# Tuning a minibinder against a Roadblock/LAMTOR2 protein

A glycine, the one amino acid without a side chain, sits among leucines on a helix of this target, with charged residues a couple of turns away. The target is a Roadblock/LAMTOR2 domain-containing protein from Neisseriaceae, and the sequence may cover just one domain.

Target sequence: MTRPILEGFLNQLHDNTPNLLASTIVSVDGIALAWLLSRHINPDCVGGMSAALLSLGSRAAKELECGRLKQVVVEGDDGFTVLVQAGEQTVLVTTASAQAKLGLILVNTRDTVKQIRQLGQY

Starting binder, a helical minibinder of 94 residues: SSGLSTDPKDQLKKAKRALKKYKKYLKKKGPNDEAARLYYLAAAVNVYNSKVDNGEKTKKVKKERKKLKKELKKFIKTASEEDRFYAKMFLGDL

Here is the predicted structure of the unmutated complex.
């Protein structure tokens, strides 16, 4: 079962990255594959929202001549969420507190994405 | 809620462990490996910011910030476009 392996990657990400609150690996169709989330957050809702954001982000990048989508950042008053395409059919979604540093999140998620890609089917 | 996932002392411990890990990785890959240098610099910036979050305001910490700015500017001069983007963000975090 690949879910324990994916959870391992998320645990490493959280260990290496201060101020992370949650993370989810989702398929591009919005199905949650693995997650470290607060109990009250539904992983299927994260999956659905993530798929919608990536679809719109990809379309916007194409239409506005920004090329291939690299990432989506949603910033609110109390934190932000970063979506990065991981494997060909997967997305890494991380949520961080307002104290988090975006550059550090992006670099550490890049490392995690490389590990996910090395599994070969994601 | 008080002191849970954002306890500054715990975050500093994590930051130091991460720095140690990426320092070893850079040593393994060699001093000219751009990605390993970027990960090391990210971890070093994180340690600095965690010290500040713990209220450390010593002369040593201020010297550390100045050293990191110098190293980031040097890295930016030679880095690929993508890694330069991240290094500029780290520079802004200092």

All structures and outcomes here are model predictions, and experiments might show something different. Each variant is built on the best design so far, called the reference, and compared with it. Substitutions are always in the binder. The first reference is the starting design, which has no reliable placement on the target, so its contacts are unknown.

## The binder's second and fourth helices

F90Y adds a hydroxyl to Phe90, on the binder's fourth helix. Is this variant predicted to be a stronger binder than the reference?

Result: No, weaker. The complex remains unresolved, so there are no contacts to explain why.

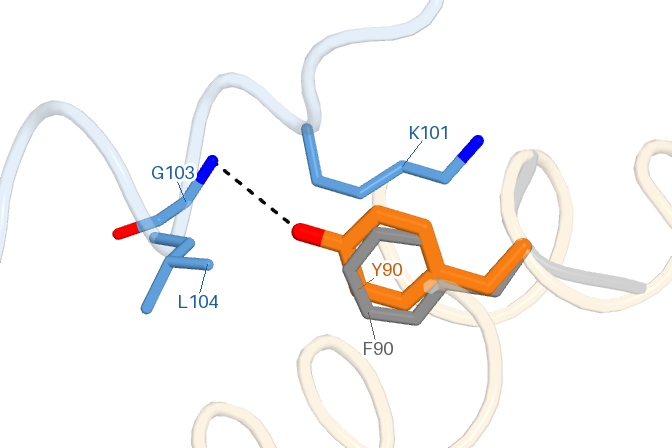
F90Y near target Lys101, Gly103 and Leu104, with the old binder laid onto the new pose, the old side chain gray, the new one orange and target residues blue. In every panel, a dashed line is a polar contact in that particular model; only those that persist from model to model count as bonds in the text.

D93A removes the negative charge of Asp93, near the end of the same helix. Is it predicted to harm or help binding?

Result: Harmful, apparently. The placement is still uncertain. The carboxylate may be useful, but this variant cannot show how.

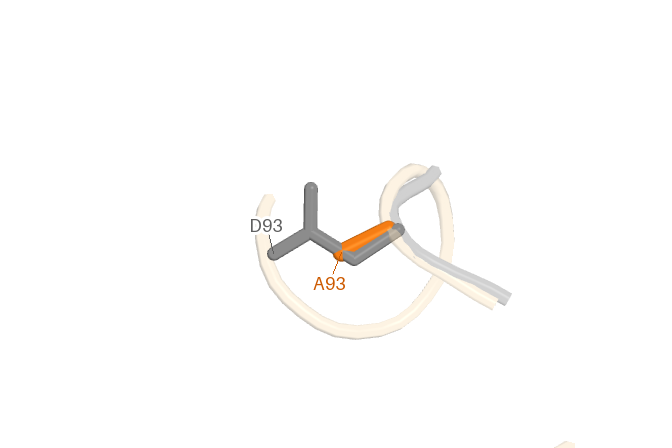
D93A, with the old binder laid onto the new pose and no target residue near enough to draw.

A42M enlarges Ala42 on the second helix, while E82D shortens Glu82 on the fourth. Following both, how does predicted binding compare with the reference?

Result: It is worse. No dependable arrangement emerges, and neither substitution can be blamed individually.

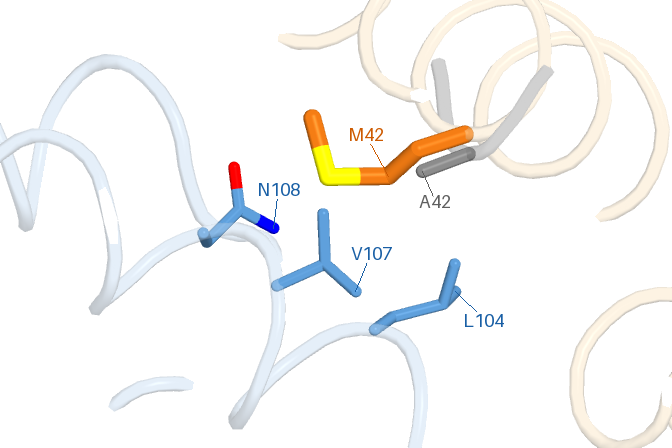
A42M near target Leu104, Val107 and Asn108.

D93K reverses the charge of Asp93. Does the model favour or disfavour complex formation after this substitution?

Result: Disfavoured, again without a settled position. Alanine and lysine both fall short here, which hints that the aspartate itself matters.

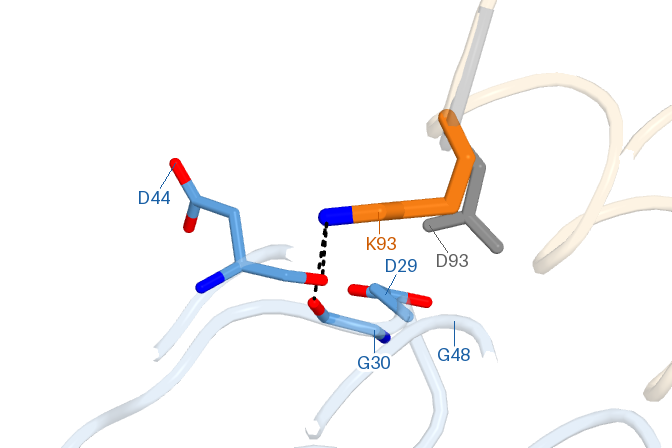
D93K near target Asp29, Gly30, Asp44 and Gly48, with the old binder laid onto the new pose.

M89I replaces flexible Met89, on the fourth helix, with a branched side chain. Is this variant expected to bind more strongly?

Result: No, more weakly. Isoleucine is stiffer and less suited to helices, though with the docking uncertain that explanation is a guess.

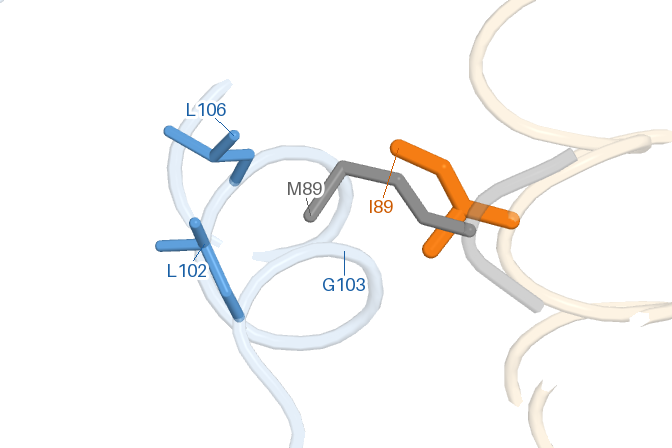
M89I near target Leu102, Gly103 and Leu106.

A42R puts a long, positive side chain in place of Ala42. Is it harmful or helpful in the prediction?

Result: Harmful, apparently. The binder still finds no clear seat. Both variants that enlarge this position fare worse, so room may be limited.

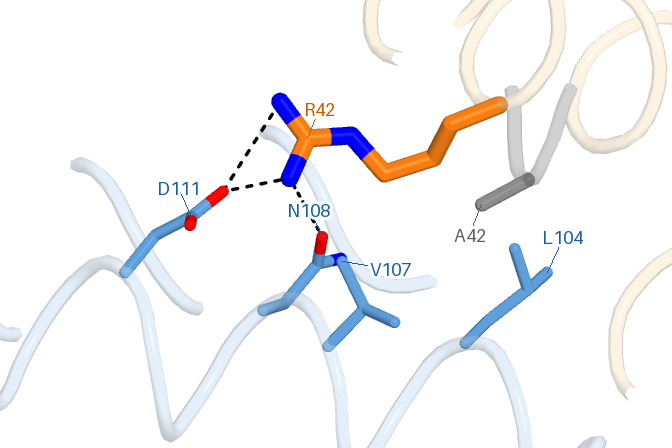
A42R near target Leu104, Val107, Asn108 and Asp111.

F90L exchanges the aromatic ring of Phe90 for a smaller aliphatic group. How does modelled binding compare with the reference?

Result: It is far better, and the complex is now well defined. Leu90 rests against the target's Gly103 and Val107. Glycine lets a partner come close to the backbone, and leucine probably fits that shallow spot where phenylalanine and tyrosine are too bulky. This variant becomes the reference.

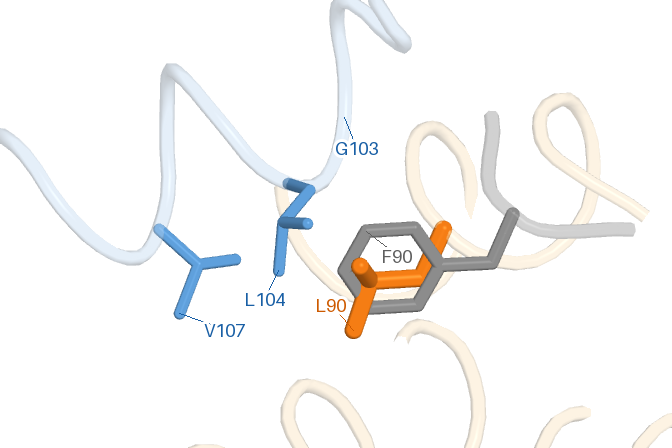
F90L near target Gly103, Leu104 and Val107.

## Beside the target's Arg110

Y86L removes the ring of Tyr86, which lies on the fourth helix against the target's Leu106, Val107 and Arg110. Is complex formation predicted to be favoured or disfavoured?

Result: Disfavoured. Leu86 keeps the same partners, but the binder's Asp93 loses its packing on target Gly103. New contacts, from the binder's Gly3 backbone to target His14 and from its Leu38 to target Val107, do not compensate. The broad ring may cover this surface better and hold the helix in position.

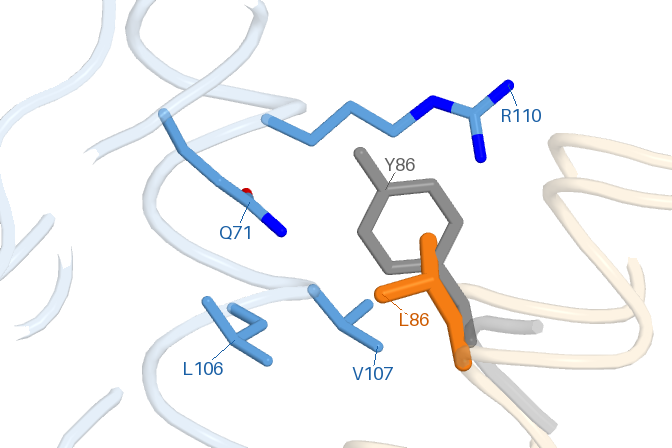
Y86L near target Gln71, Leu106, Val107 and Arg110.

E82L makes a hydrophobic residue of Glu82, which only grazes the target's Lys70 and Arg110. Is the variant a stronger binder in the model?

Result: No, weaker. Leu82 does pack against Lys70, so the contacts alone do not explain the loss. A sizeable greasy group may be ill suited to such charged surroundings.

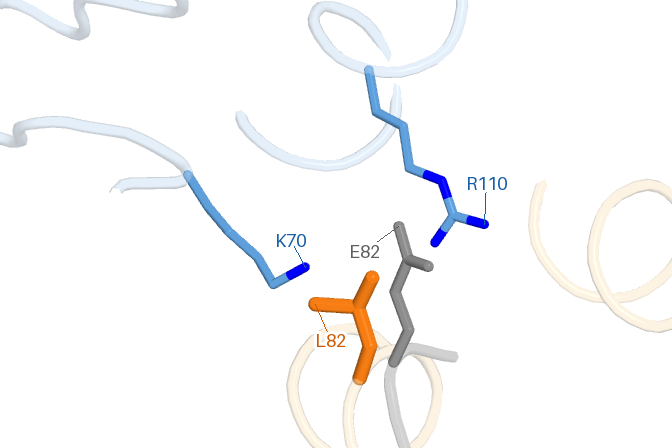
E82L near target Lys70 and Arg110.

## Across the target's helical face

K14M alters Lys14, on the first helix, which forms a salt bridge with target Asp15. F85P alters Phe85, on the fourth, which leans on target Leu106. Is the pair predicted to be harmful or helpful?

Result: Very harmful, apparently. Met14 touches Asp15 without pairing charges, and Pro85 has no lasting contact. The binder's Asp93 also comes off target Gly103, although its Glu82 now packs on target Arg110. Proline probably distorts the helix, but its cost cannot be separated from that of the lost salt bridge.

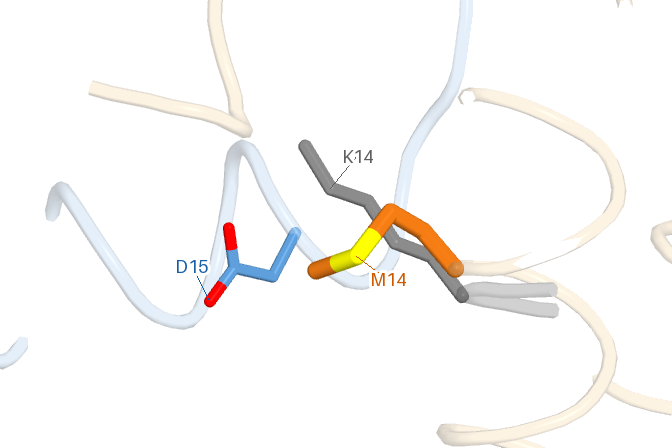
K14M beside target Asp15.

A42S adds a hydroxyl to Ala42, which sits against target Val107. How does predicted binding compare with the reference?

Result: It is far worse. Ser42 touches the same valine, so the list of contacts gives no explanation. Burying a hydroxyl against a hydrophobic surface is probably costly. Together with the methionine and arginine variants, this suggests a place for something both small and nonpolar.

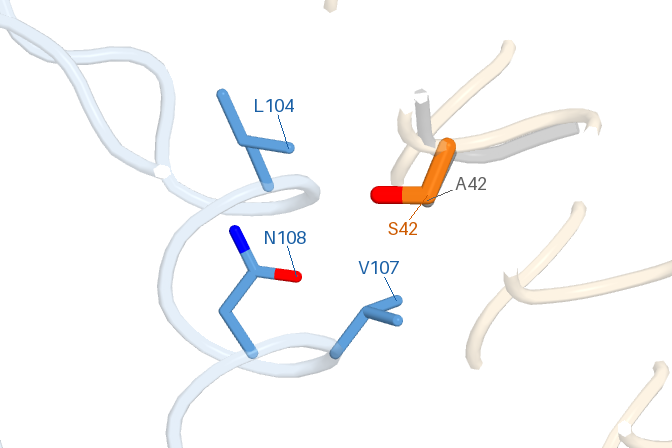
A42S near target Leu104, Val107 and Asn108.

Q11N shortens Gln11, a first-helix residue resting on target Pro18. D93R replaces Asp93, which packs on target Lys101 and Gly103 and hydrogen-bonds to the backbone of Gly103 and Leu104. Does the model favour or disfavour the complex with both?

Result: Strongly disfavoured, and the binder loses its defined placement. Aspartate is well suited to accepting hydrogen bonds from backbone amides at the start of a helix, which alanine, lysine and arginine cannot do with their side chains. D93R is thus the likelier cause, though this pair does not isolate it.

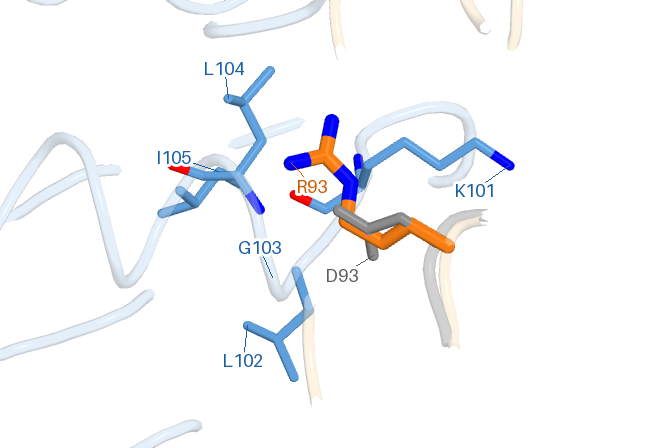
D93R near target Lys101, Gly103 and Leu104, with the variant laid onto the earlier design's pose.

Y39N shrinks Tyr39, which reaches from the second helix to pack on target Val107 and Asp111. Is this variant predicted to be a stronger binder?

Result: No, about equivalent. Asn39 only brushes those residues, so the ring's packing seems to add little. The reference keeps its tyrosine.

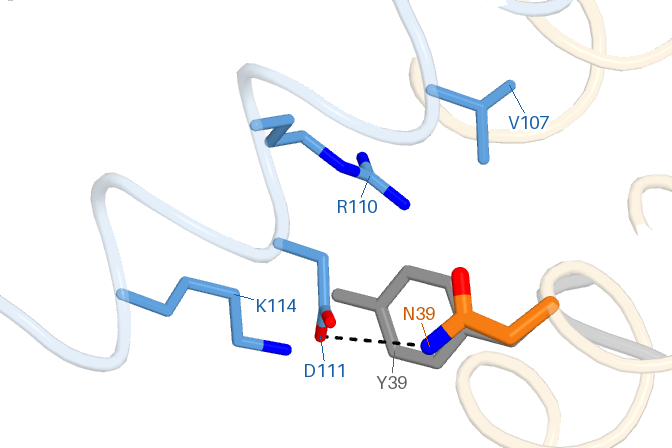
Y39N near target Val107, Arg110, Asp111 and Lys114.

## The edges of the interface

A18S and Y22K both lie on the first helix. Ala18 scarcely reaches target Asn16, while Tyr22 hydrogen-bonds to target Asp111. Are they expected to harm or help binding?

Result: Helpful, apparently. Ser18 hydrogen-bonds to Asn16, and Lys22 forms a salt bridge with Asp111. Each complements a polar partner, and either or both could account for the gain. The reference now carries both.

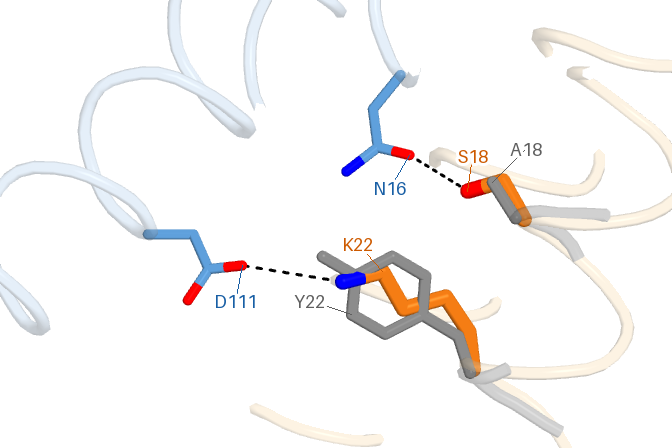
Y22K and A18S with target Asn16 and Asp111.

L38E adds a charge at Leu38, a second-helix residue in slight contact with target Val107 and Arg110. M89N replaces Met89, which lies against target Leu102 and Leu106. Following both, how does computed binding compare with the reference?

Result: It is worse. Glu38 gains a salt bridge to Arg110, but Asn89 keeps only Leu106, and the binder's Lys22 loses its bridge to target Asp111. A long, flexible methionine may span the leucines better than asparagine or isoleucine, although Glu38 could share the blame.

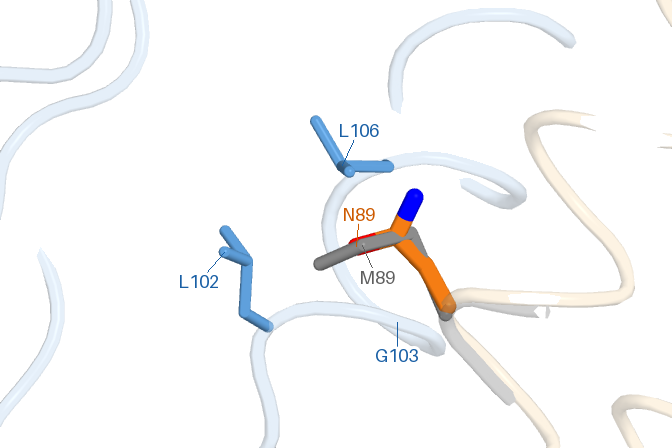
M89N near target Leu102, Gly103 and Leu106.

Q11N, now on its own, shortens Gln11 where it meets target Pro18. Is complex formation favoured or disfavoured in the prediction?

Result: Neither; it is essentially unaffected. Asn11 still rests on Pro18, so either amide seems adequate. This points further to D93R as the cause of the earlier pair's large loss. Gln11 stays.

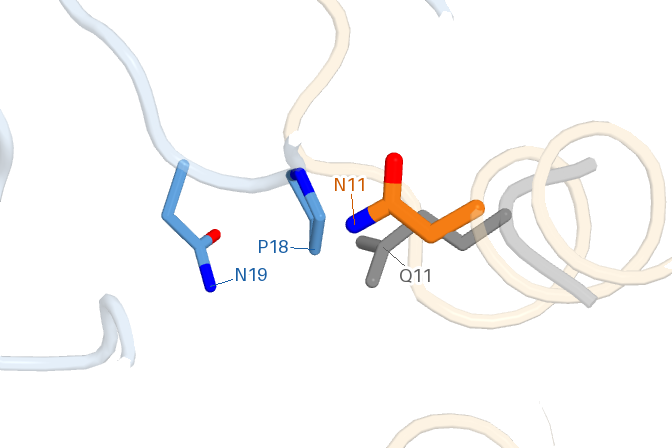
Q11N near target Pro18 and Asn19.

A35E lengthens and charges Ala35, which sits on the second helix just within reach of target Arg110. Is this variant predicted to bind more strongly?

Result: Yes, more strongly. Glu35 forms salt bridges with the target's Arg110 and Lys114 and also packs along the lysine. Its length and negative charge probably let it use a positive patch that alanine leaves unpaired. This variant becomes the reference.

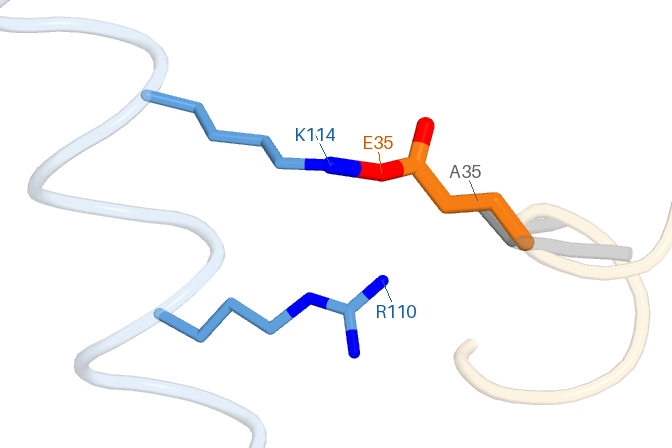
A35E with target Arg110 and Lys114.

K22E reverses the charge of Lys22, which pairs with target Asp111. E82A trims Glu82, which in this reference forms a salt bridge with target Arg110. Is the pair predicted to be harmful or helpful?

Result: Neither, apparently. Glu22 has no stable contact, Ala82 hardly reaches Arg110, and the binder's Glu35 stops packing on target Lys114. Its Tyr86, however, gains a hydrogen bond to target Gln71. The lost bridges may be worth little at the exposed edge, or the new bond may offset them. The reference is unchanged.

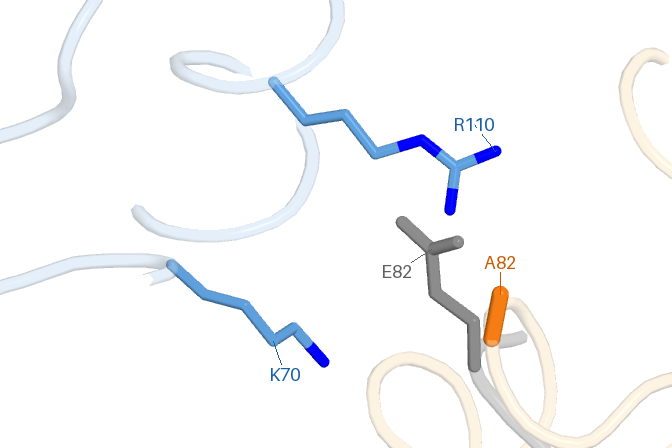
E82A near target Lys70 and Arg110.

## What this target wants from a binder

The best design carries F90L, A18S, Y22K and A35E. It has a confidently modelled interface and is predicted to bind far better than the starting design.

Final binder: SSGLSTDPKDQLKKAKRSLKKKKKYLKKKGPNDEEARLYYLAAAVNVYNSKVDNGEKTKKVKKERKKLKKELKKFIKTASEEDRFYAKMLLGDL

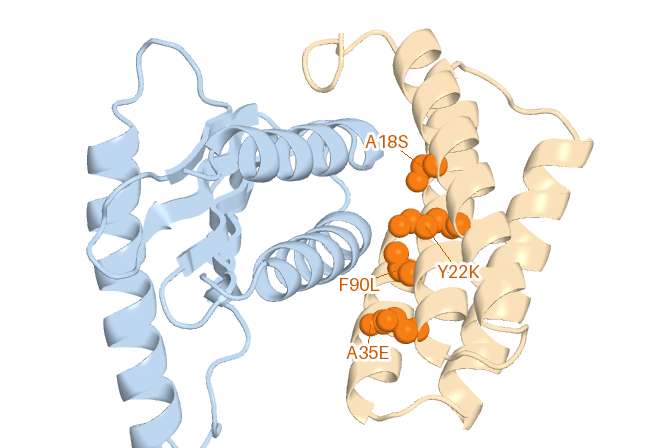
The whole final complex, with the target pale blue, the binder pale orange and side chains that differ from the start as orange spheres.

The predictions favour a close, nonpolar fit along the target helix from Leu102 to Val107. On the binder, that means leucine at 90 over target Gly103, alanine at 42 against target Val107, and a broad tyrosine at 86. Met89 and Phe85 complete the cover, though their individual contributions are less certain. Aspartate at 93 appears to anchor one end by bonding to the target's backbone.

Around this core, the predictions favour complementary polar groups, most clearly glutamate at 35 facing target Arg110 and Lys114. The binder's Lys14 pairs with target Asp15, and its Ser18 and Lys22 help as a pair. Untested Asn46 and Asp83 contact the target's Asn16 backbone and Arg110, respectively. Binder positions 11 and 39 tolerate asparagine, and the salt bridges from 22 and 82 can be given up together at little predicted cost.

The predictions argue against aromatic rings at 90, bulk or polarity at 42, replacing Asp93, leucine at 82 or 86, and probably proline within the fourth helix.